# Mutating a nanobody against a bacterial DUF2442 domain-containing protein

Target: MNPRVKFVNPTNNYQLMLEFTNGEWGVYDCKHLLNDGAYQAWRDIDYFRQVTVADGTLKWPQQQTINPDTLYLDSHKQ

Starting nanobody, numbered sequentially along the chain: QVKLEESGGGLVQAGGSLRLSCAASERLSSRSAVAWFRQAPGAEREFVAVISWGNGITYYADSVKGRFTISRDNAKVTVYLQMNNLKREDTAVYFCAVQLRPRNPLDLEKYDYWGQGTQVTVSS

The two are predicted to dock like this:
């Protein structure tokens, strides 16, 4: 089972700094998702920055989420 | 015990550049990361940038992204902060810090050793 996210810090350029339950930290780049209709609300950067950690992954107020395994595997980790 | 020594601070006009160095007293493992923090008068110490020692992954505070570049020289065991297009708001004492194992790089309490700081002053 891949480690789950336990901390997130969003940036103004659609990146996320993440810390995972195994102690690793990394950067996940969300820019590729801006063209996906499910994430259209992110085009408001102030909305994007409202991300929180929930249920071992990330959630936005309108219920957008990222698959937790995708989040771990695709993050550029230290 | 790792000792960190910052250098390169000084007085610079707005729009100018400075390069800070942070030399570590001993080799760092691939699990280490080195960060710069800064503290303006009357403010709390704030995160600026971090680089992982092993693979060079970087992360920047929004206030400096695009203007500052963190880098490392493994052979010299030294981390650099290239600061371009400096603004009055960048005036602070700059500290380097090392974490010897992976932990939240934004949390100043998660750093094991700190340098003494170097003053950067940006005049208008």
């Amino acid at each position: 089972m891949n480690p789950r996210v336990k901390f997130v810090n969003p940036t103004n350029n659609y990146q996320l700094m993440l810390e995972f339950t195994n102690g690793e930290w990394g950067v996940y780049d969300c820019k590729h998702l801006l063209n996906d209709g499910a994430y259209q609300a992110w085009r408001d950067i102030d909305y994007f920055r409202q991300v929180t950690v929930a249920d071992g992954t990330l959630k936005w107020p309108q219920q957008q989420t990222i698959n937790p395994d995708t989040l771990y595997l695709d993050s550029h980790k230290q | 015990q790792v000792k960190l020594e910052e250098s390169g601070g000084g007085l610079v006009q707005a729009g100018g550049s400075l390069r800070l160095s942070c030399a570590a007293s001993e080799r760092l493992s691939s699990r280490s990361a080195v960060a710069w923090f800064r503290q303006a008068p009357g403010a709390e110490r704030e995160f600026v940038a971090v680089i992982s020692w092993g693979n060079g992954i970087t992360y920047y505070a929004d206030s400096v992204k695009g203007r500052f570049t963190i880098s490392r020289d493994n052979a010299k065991v030294t981390v650099y902060l290239q600061m371009n297009n400096l603004k009055r708001e960048d005036t602070a004492v700059y500290f380097c810090a090392v974490q010897l194992r992976p932990r939240n790089p934004l949390d100043l309490e998660k750093y094991d050793y700190w340098g003494q700081g170097t003053q950067v002053t940006v005049s208008s």

All structures and outcomes here are computed predictions, not measurements.

## S52Y+N104T

With S52Y+N104T, predicted binding is far worse than for the starting design, our first running best. Binder S52, in CDR2, originally sits against target Q78, while N104, in CDR3, rests on target F7 and hydrogen-bonds through its backbone to E19. The variant has no reliable pose, and the mutations cannot be judged separately.

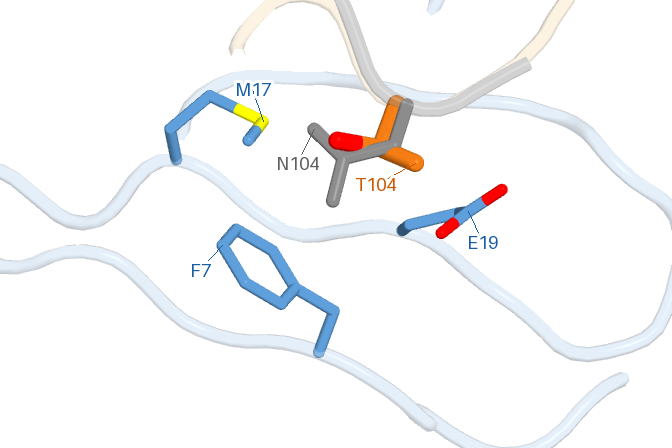
N104T overlaid on the earlier pose near target F7, M17 and E19, with the old side chain gray, the new one orange and the target blue. Each close-up shows one of several predicted models, with close polar atoms joined by dashes; the description keeps to bonds found in a majority of the models.

## S52K+P102A

The interface after S52K+P102A is predicted to be much less stable. Binder S52 and CDR3's P102 both lean on Q78, the target's last residue, and after mutation no convincing complex emerges. Lysine may crowd that spot, or alanine may loosen a loop that proline stiffened.

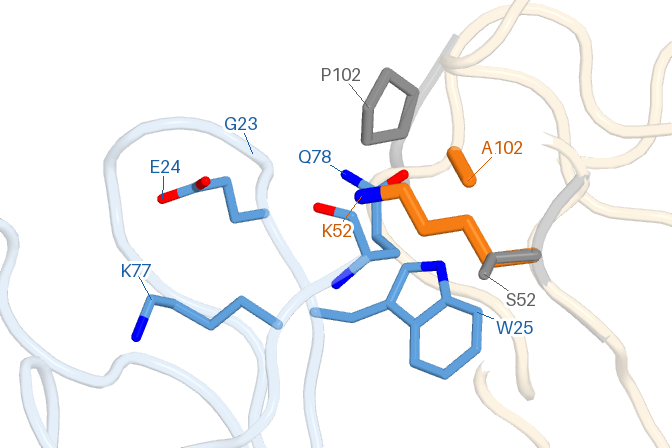
S52K+P102A overlaid on the earlier pose near target W25, K77 and Q78.

## N104G

N104G modifies CDR3, and predicted affinity falls sharply. Glycine keeps the backbone hydrogen bond to target E19 but loses the contact with F7. That bond alone seems insufficient: the asparagine side chain probably matters for covering F7 or shaping the loop.

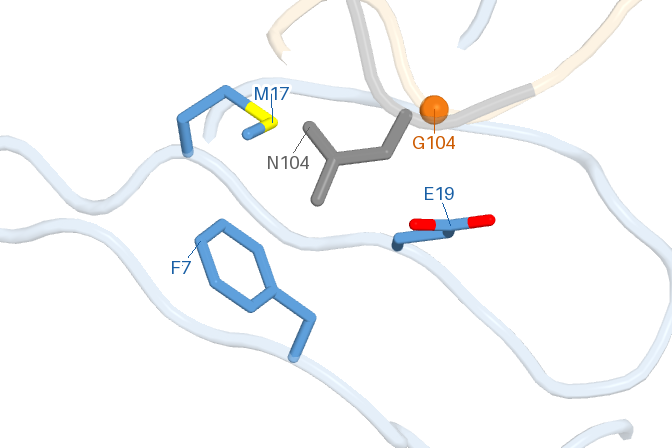
N104G beside target F7, M17 and E19.

## P102L

After P102L, the modelled binder holds on far more loosely than the running best. It docks differently, with leucine grazing target N9, T11 and M17 where proline had rested on Q78. Proline's ring restricts the backbone and may keep CDR3 shaped for the original pose.

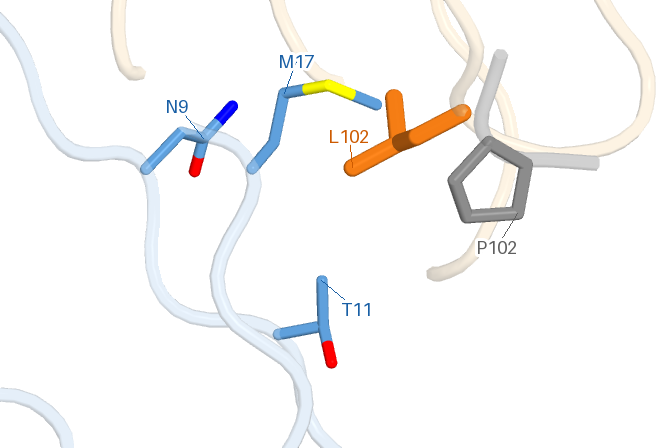
P102L near target N9, T11 and M17, with the old binder overlaid on the new pose.

## S52I+P105K

If you make S52I+P105K, predicted binding goes down steeply. Binder S52 had touched target Q78, and P105 in CDR3 had nestled against M17 and W25. The variant cannot be placed with confidence. Lysine's charge seems ill-suited to that greasy patch, though isoleucine could also be responsible.

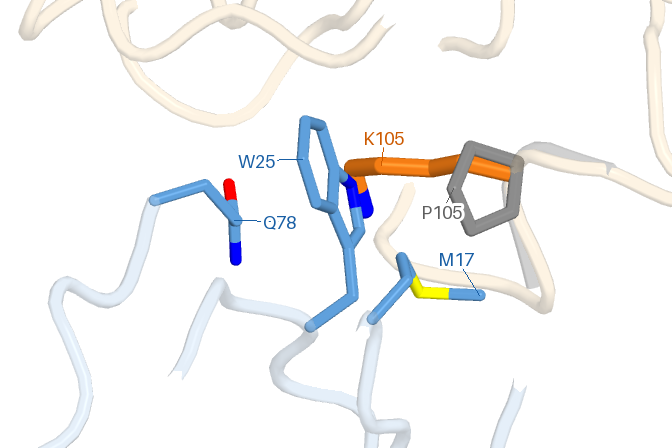
P105K overlaid on the earlier pose near target M17, W25 and Q78.

## Y59I

The Y59I variant is expected to associate far less readily. The CDR2 tyrosine hydrogen-bonds to target N9 and lies across T11, M17 and V27, all on strands. Isoleucine yields no dependable pose, suggesting that a short, branched side chain cannot replace a flat ring here.

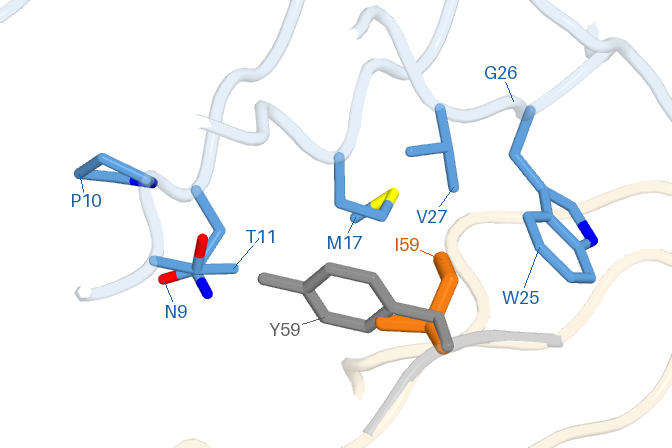
Y59I overlaid on the earlier pose near target N9, T11, M17 and V27.

## N55A+Y59W

Against the running best, N55A+Y59W is predicted to bind better. In CDR2, N55 had touched target Q78 and hydrogen-bonded to the backbone of K77, whereas alanine only skims them. W59 keeps a hydrogen bond to target N9, loses the one to its backbone, and extends its reach to Q15 and L16.

The broader ring plausibly outweighs the losses, which include binder D62's contacts with target T11 and N12, but neither mutation is tested alone. Both carry forward.

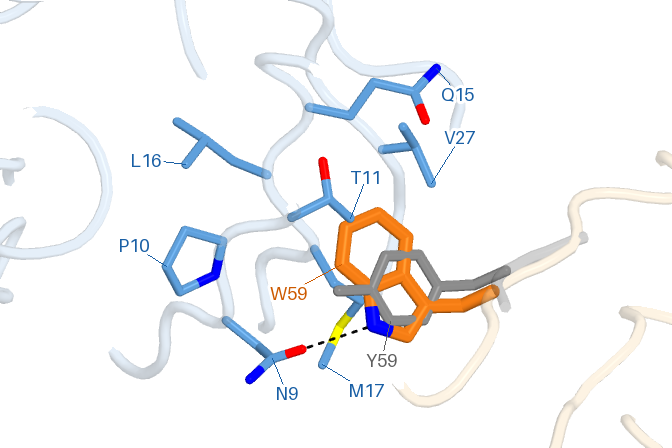
Y59W among target N9, T11, Q15, L16, M17 and V27.

## A55H+P102T

A55H+P102T leaves the modelled interface much less stable. Binder A55 had only brushed target K77 and Q78, with P102 resting on Q78, and now no trustworthy pose appears. Losing proline is again a suspect, although histidine's bulk may contribute.

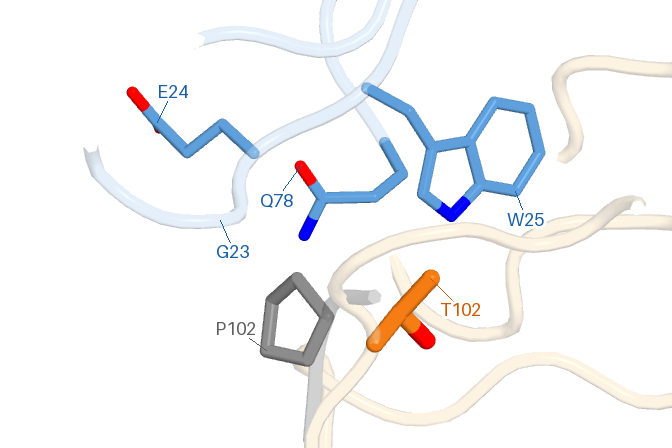
P102T overlaid on the earlier pose near target G23, E24, W25 and Q78.

## W59Y+R103W

Through W59Y+R103W, expected affinity drops a long way. Binder W59 had covered the target's strands, while R103 in CDR3 lightly touched target E19, G23 and W25. The variant's placement is uncertain. Tyrosine supported a pose in the starting design, so suspicion leans toward the bulky W103.

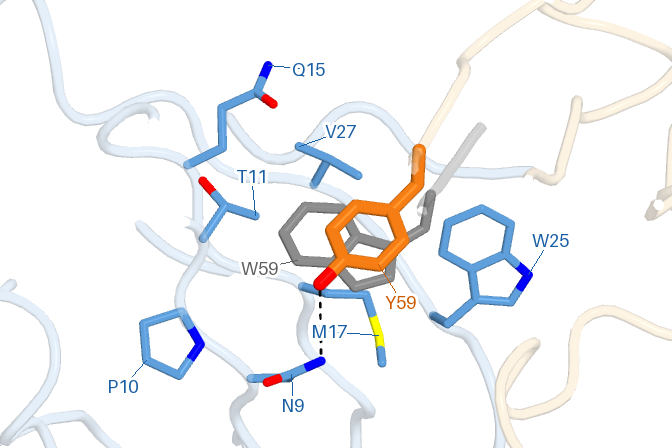
W59Y near target N9, T11, Q15, M17 and V27.

## R31M

After R31M, the binder's predicted grip is far looser. The CDR1 arginine only grazes target Q78, methionine makes no lasting contact, and binder Q99 loses a hydrogen bond to target W25. These small changes do not readily explain so large a drop.

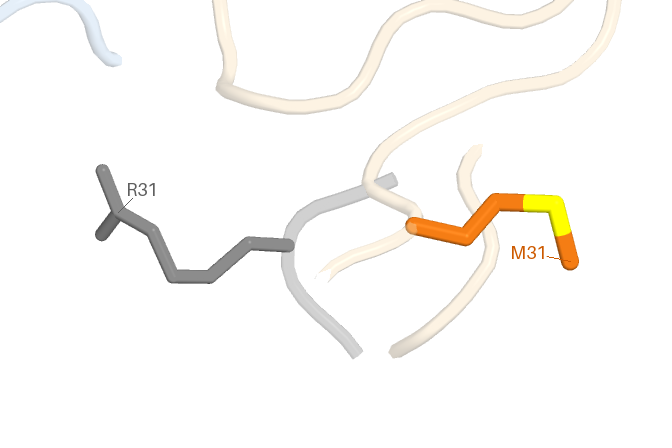
R31M with the old binder overlaid on the new pose and no target residue close enough to draw.

## I57L+P102T

Make I57L+P102T, and computed binding goes down sharply. In CDR2, leucine keeps isoleucine's contacts with target W25, H76 and Q78 and adds G26, V27 and K77. T102 hydrogen-bonds to target Q78 and reaches G23 and E24.

Elsewhere, binder S52 and Q99 lose their hold on target W25, and N104 no longer presses against E19. New contacts evidently need not mean a better prediction, and the missing proline may again be costly.

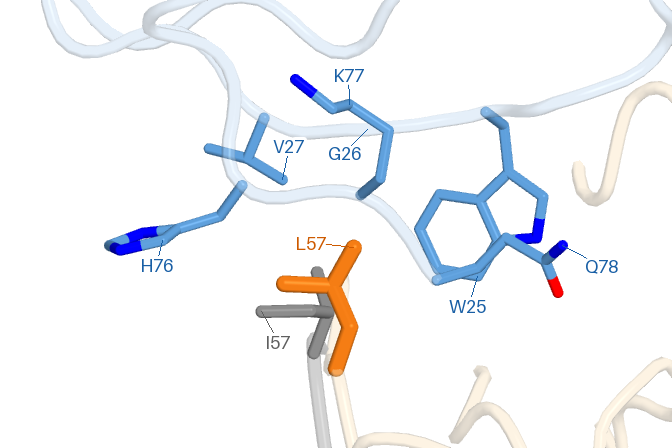
I57L beside target W25, G26, V27, H76, K77 and Q78.

## A33S

The A33S variant is predicted to associate more readily than the running best. The CDR1 alanine hardly reaches target W25, but serine hydrogen-bonds to it. Binder S52 and Q99 give up their W25 contacts, and I57 leaves target Q78. A small hydroxyl probably suits this spot by offering tryptophan's ring NH a partner with little added bulk. A33S carries forward.

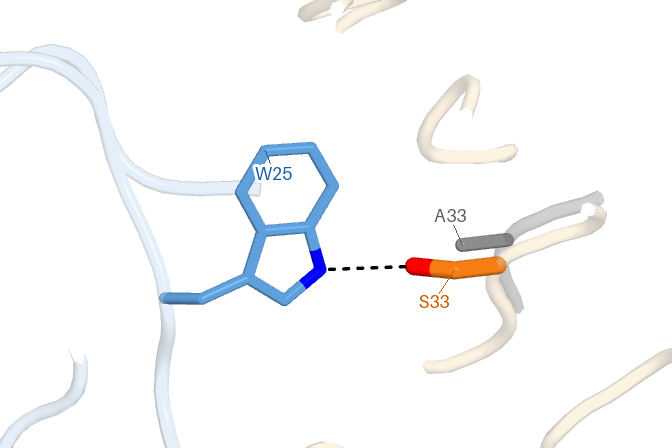
A33S beside target W25.

## S30K+N104A

Compared with the new running best, S30K+N104A is predicted to be far worse. In CDR1, K30 skims target Q78 just as serine did. A104 retains the backbone hydrogen bond to target E19 but no longer lies against F7 or E19. This echoes N104G and points toward the lost asparagine, without clearing S30K.

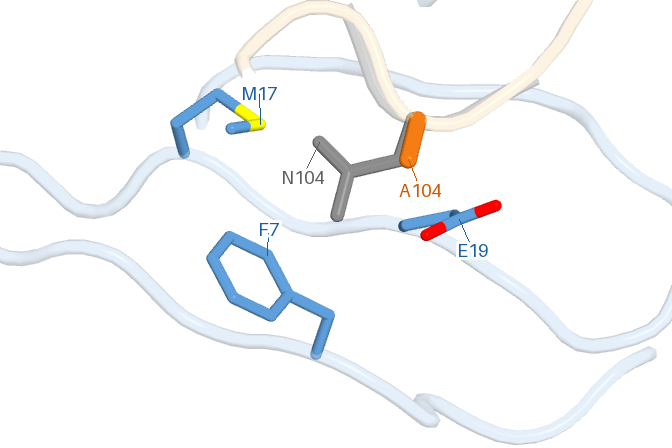
N104A beside target F7, M17 and E19.

## S52G+P105I

The interface with S52G+P105I is expected to be much less stable. Binder I105 still meets target M17 and W25, but G52 only brushes W25 and Q78. The backbones of binder S30, W53 and G54 gain hydrogen bonds to target Q78.

Meanwhile, CDR3 slips: P102 leaves target Q78, R103 loses its backbone hydrogen bond to G23, and N104 packs less against E19. Either mutation could be reshaping the loops, since both loosen the backbone.

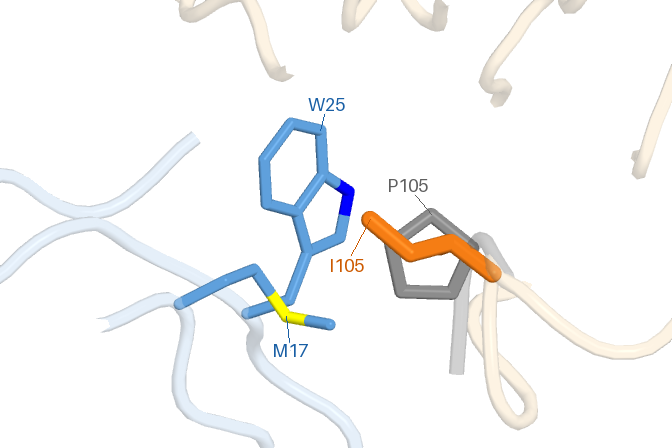
P105I against target M17 and W25.

## I57L+W59F

I57L+W59F alters CDR2, and predicted affinity rises. L57 keeps target W25, V27 and H76 and adds G26, K77 and Q78. F59 gives up the hydrogen bond to target N9 and the contacts with Q15 and L16, sitting on T11, M17, W25 and V27.

Framework residue D62 returns to target T11 and hydrogen-bonds to N12, perhaps because the smaller ring lets it approach. Both mutations carry forward and share the credit. Leucine's presence here also suggests that P102T caused the earlier pair's drop.

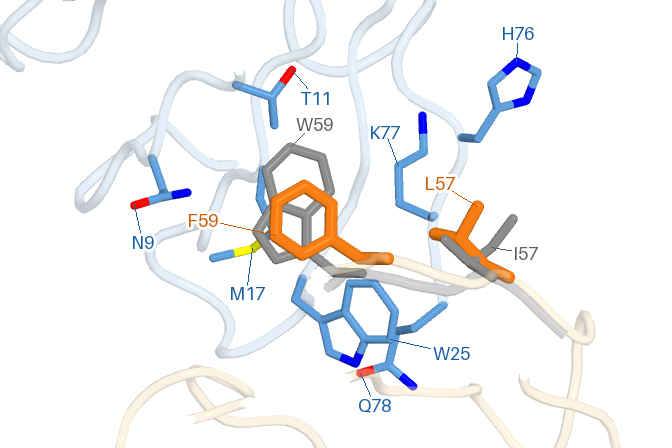
I57L+W59F near target N9, T11, M17, W25, H76, K77 and Q78.

## S33F+R103H

After S33F+R103H, the binder is expected to hold on far more loosely. Binder S33 had hydrogen-bonded to target W25, and R103's backbone to that of G23. No credible pose remains. Phenylalanine cannot make serine's bond and may crowd W25, but histidine's role is unresolved.

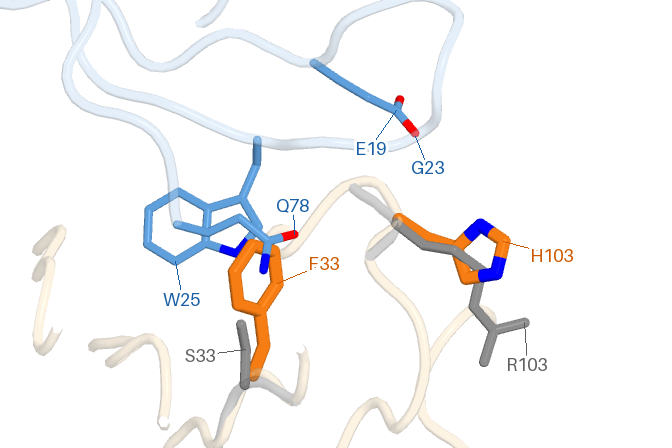
S33F+R103H overlaid on the earlier pose near target E19, G23, W25 and Q78.

## L106F

If you introduce L106F in CDR3, modelled binding falls steeply. Phenylalanine touches target F7, N9 and M17 just as leucine does, while binder S33 gains packing against target W25 and K65 a hydrogen bond to Q15. The contacts do not explain the result, though the rigid ring may fit less comfortably.

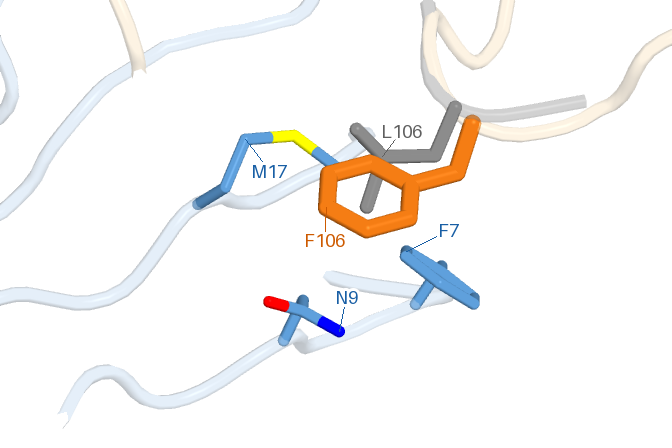
L106F against target F7, N9 and M17.

## S33G+Q99S

The S33G+Q99S variant is predicted to associate much less readily. Glycine removes the hydrogen bond to target W25, and S99 in CDR3 loses glutamine's light touch on that residue. Binder N104 gains a hydrogen bond to target E19, but D62 loses one to N12, and P102 and R103 leave G23. Exposing W25 is a plausible cause, consistent with the A33S result.

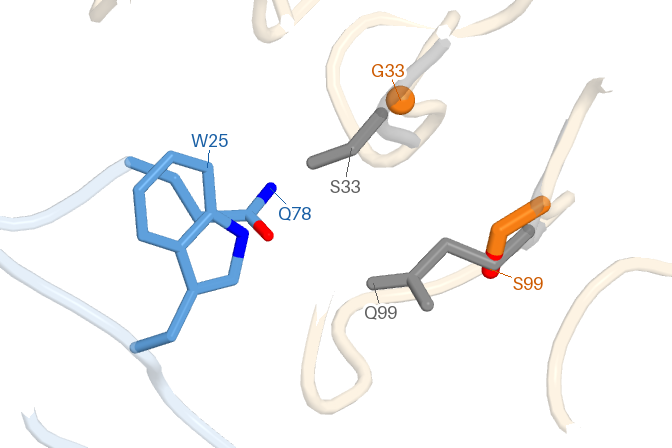
S33G+Q99S near target W25 and Q78.

## L57F+F59L

For L57F+F59L, the prediction is far worse than for the running best. Binder L57 had bridged target W25 and the tail from H76 to Q78, while F59 covered T11, M17, W25 and V27. Swapping them leaves no well-defined complex. As with Y59I, position 59 may miss its ring, though F57 could also be too bulky.

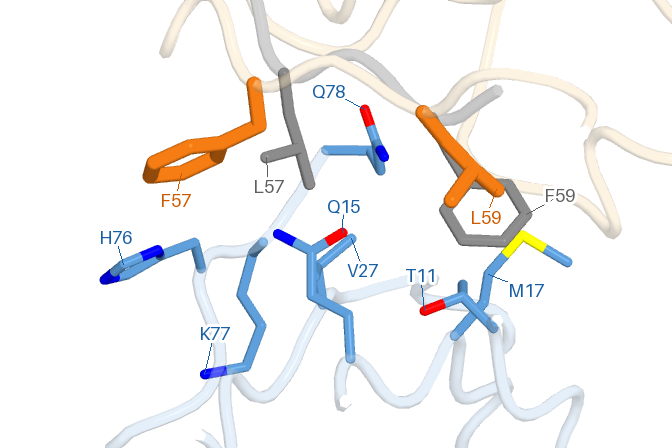
L57F+F59L overlaid on the earlier pose near target T11, M17, V27, H76 and Q78.

## What this target wants from a binder

The overall best design carries A33S+N55A+I57L+Y59F. It has a confidently modelled interface and is predicted to bind far better than the starting nanobody.

Final sequence: QVKLEESGGGLVQAGGSLRLSCAASERLSSRSSVAWFRQAPGAEREFVAVISWGAGLTFYADSVKGRFTISRDNAKVTVYLQMNNLKREDTAVYFCAVQLRPRNPLDLEKYDYWGQGTQVTVSS

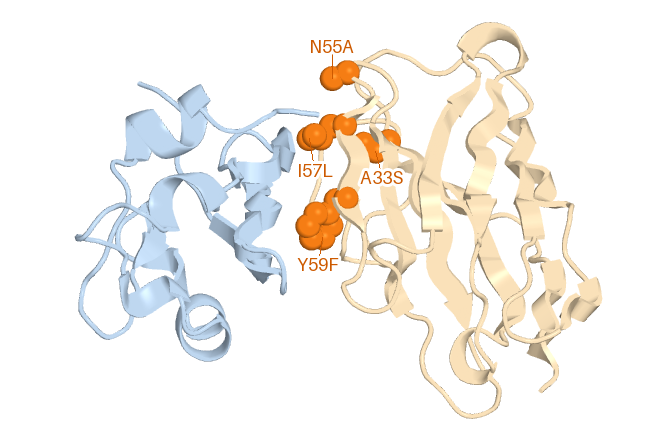
The final complex, with the target pale blue, the binder pale orange and the side chains that differ from the start as orange spheres.

The predictions favor covering the target's strand surface around M17 and W25. On the binder, that means an aromatic ring at 59, leucine at 57 reaching toward the target's tail, and V50 and P105 against target W25. A small serine at 33 adds a hydrogen bond to that tryptophan. Phenylalanine and leucine are favored as a pair, and the hydrogen bonds from binder positions 55 and 59 appear dispensable.

In CDR3, the predictions favor keeping P102 through L106 intact, with the prolines presumably setting the shape, backbone hydrogen bonds reaching target G23 and E19, and N104 and L106 covering F7. Binder S52 stays against target Q78, while D62 hydrogen-bonds to target N12 and forms a salt bridge with R49.

They disfavor replacing binder P102, shrinking N104, putting an aliphatic side chain at 59, and making L106F or R31M. Changes to S52, R103 and P105 also fare badly, although these appear only alongside other mutations.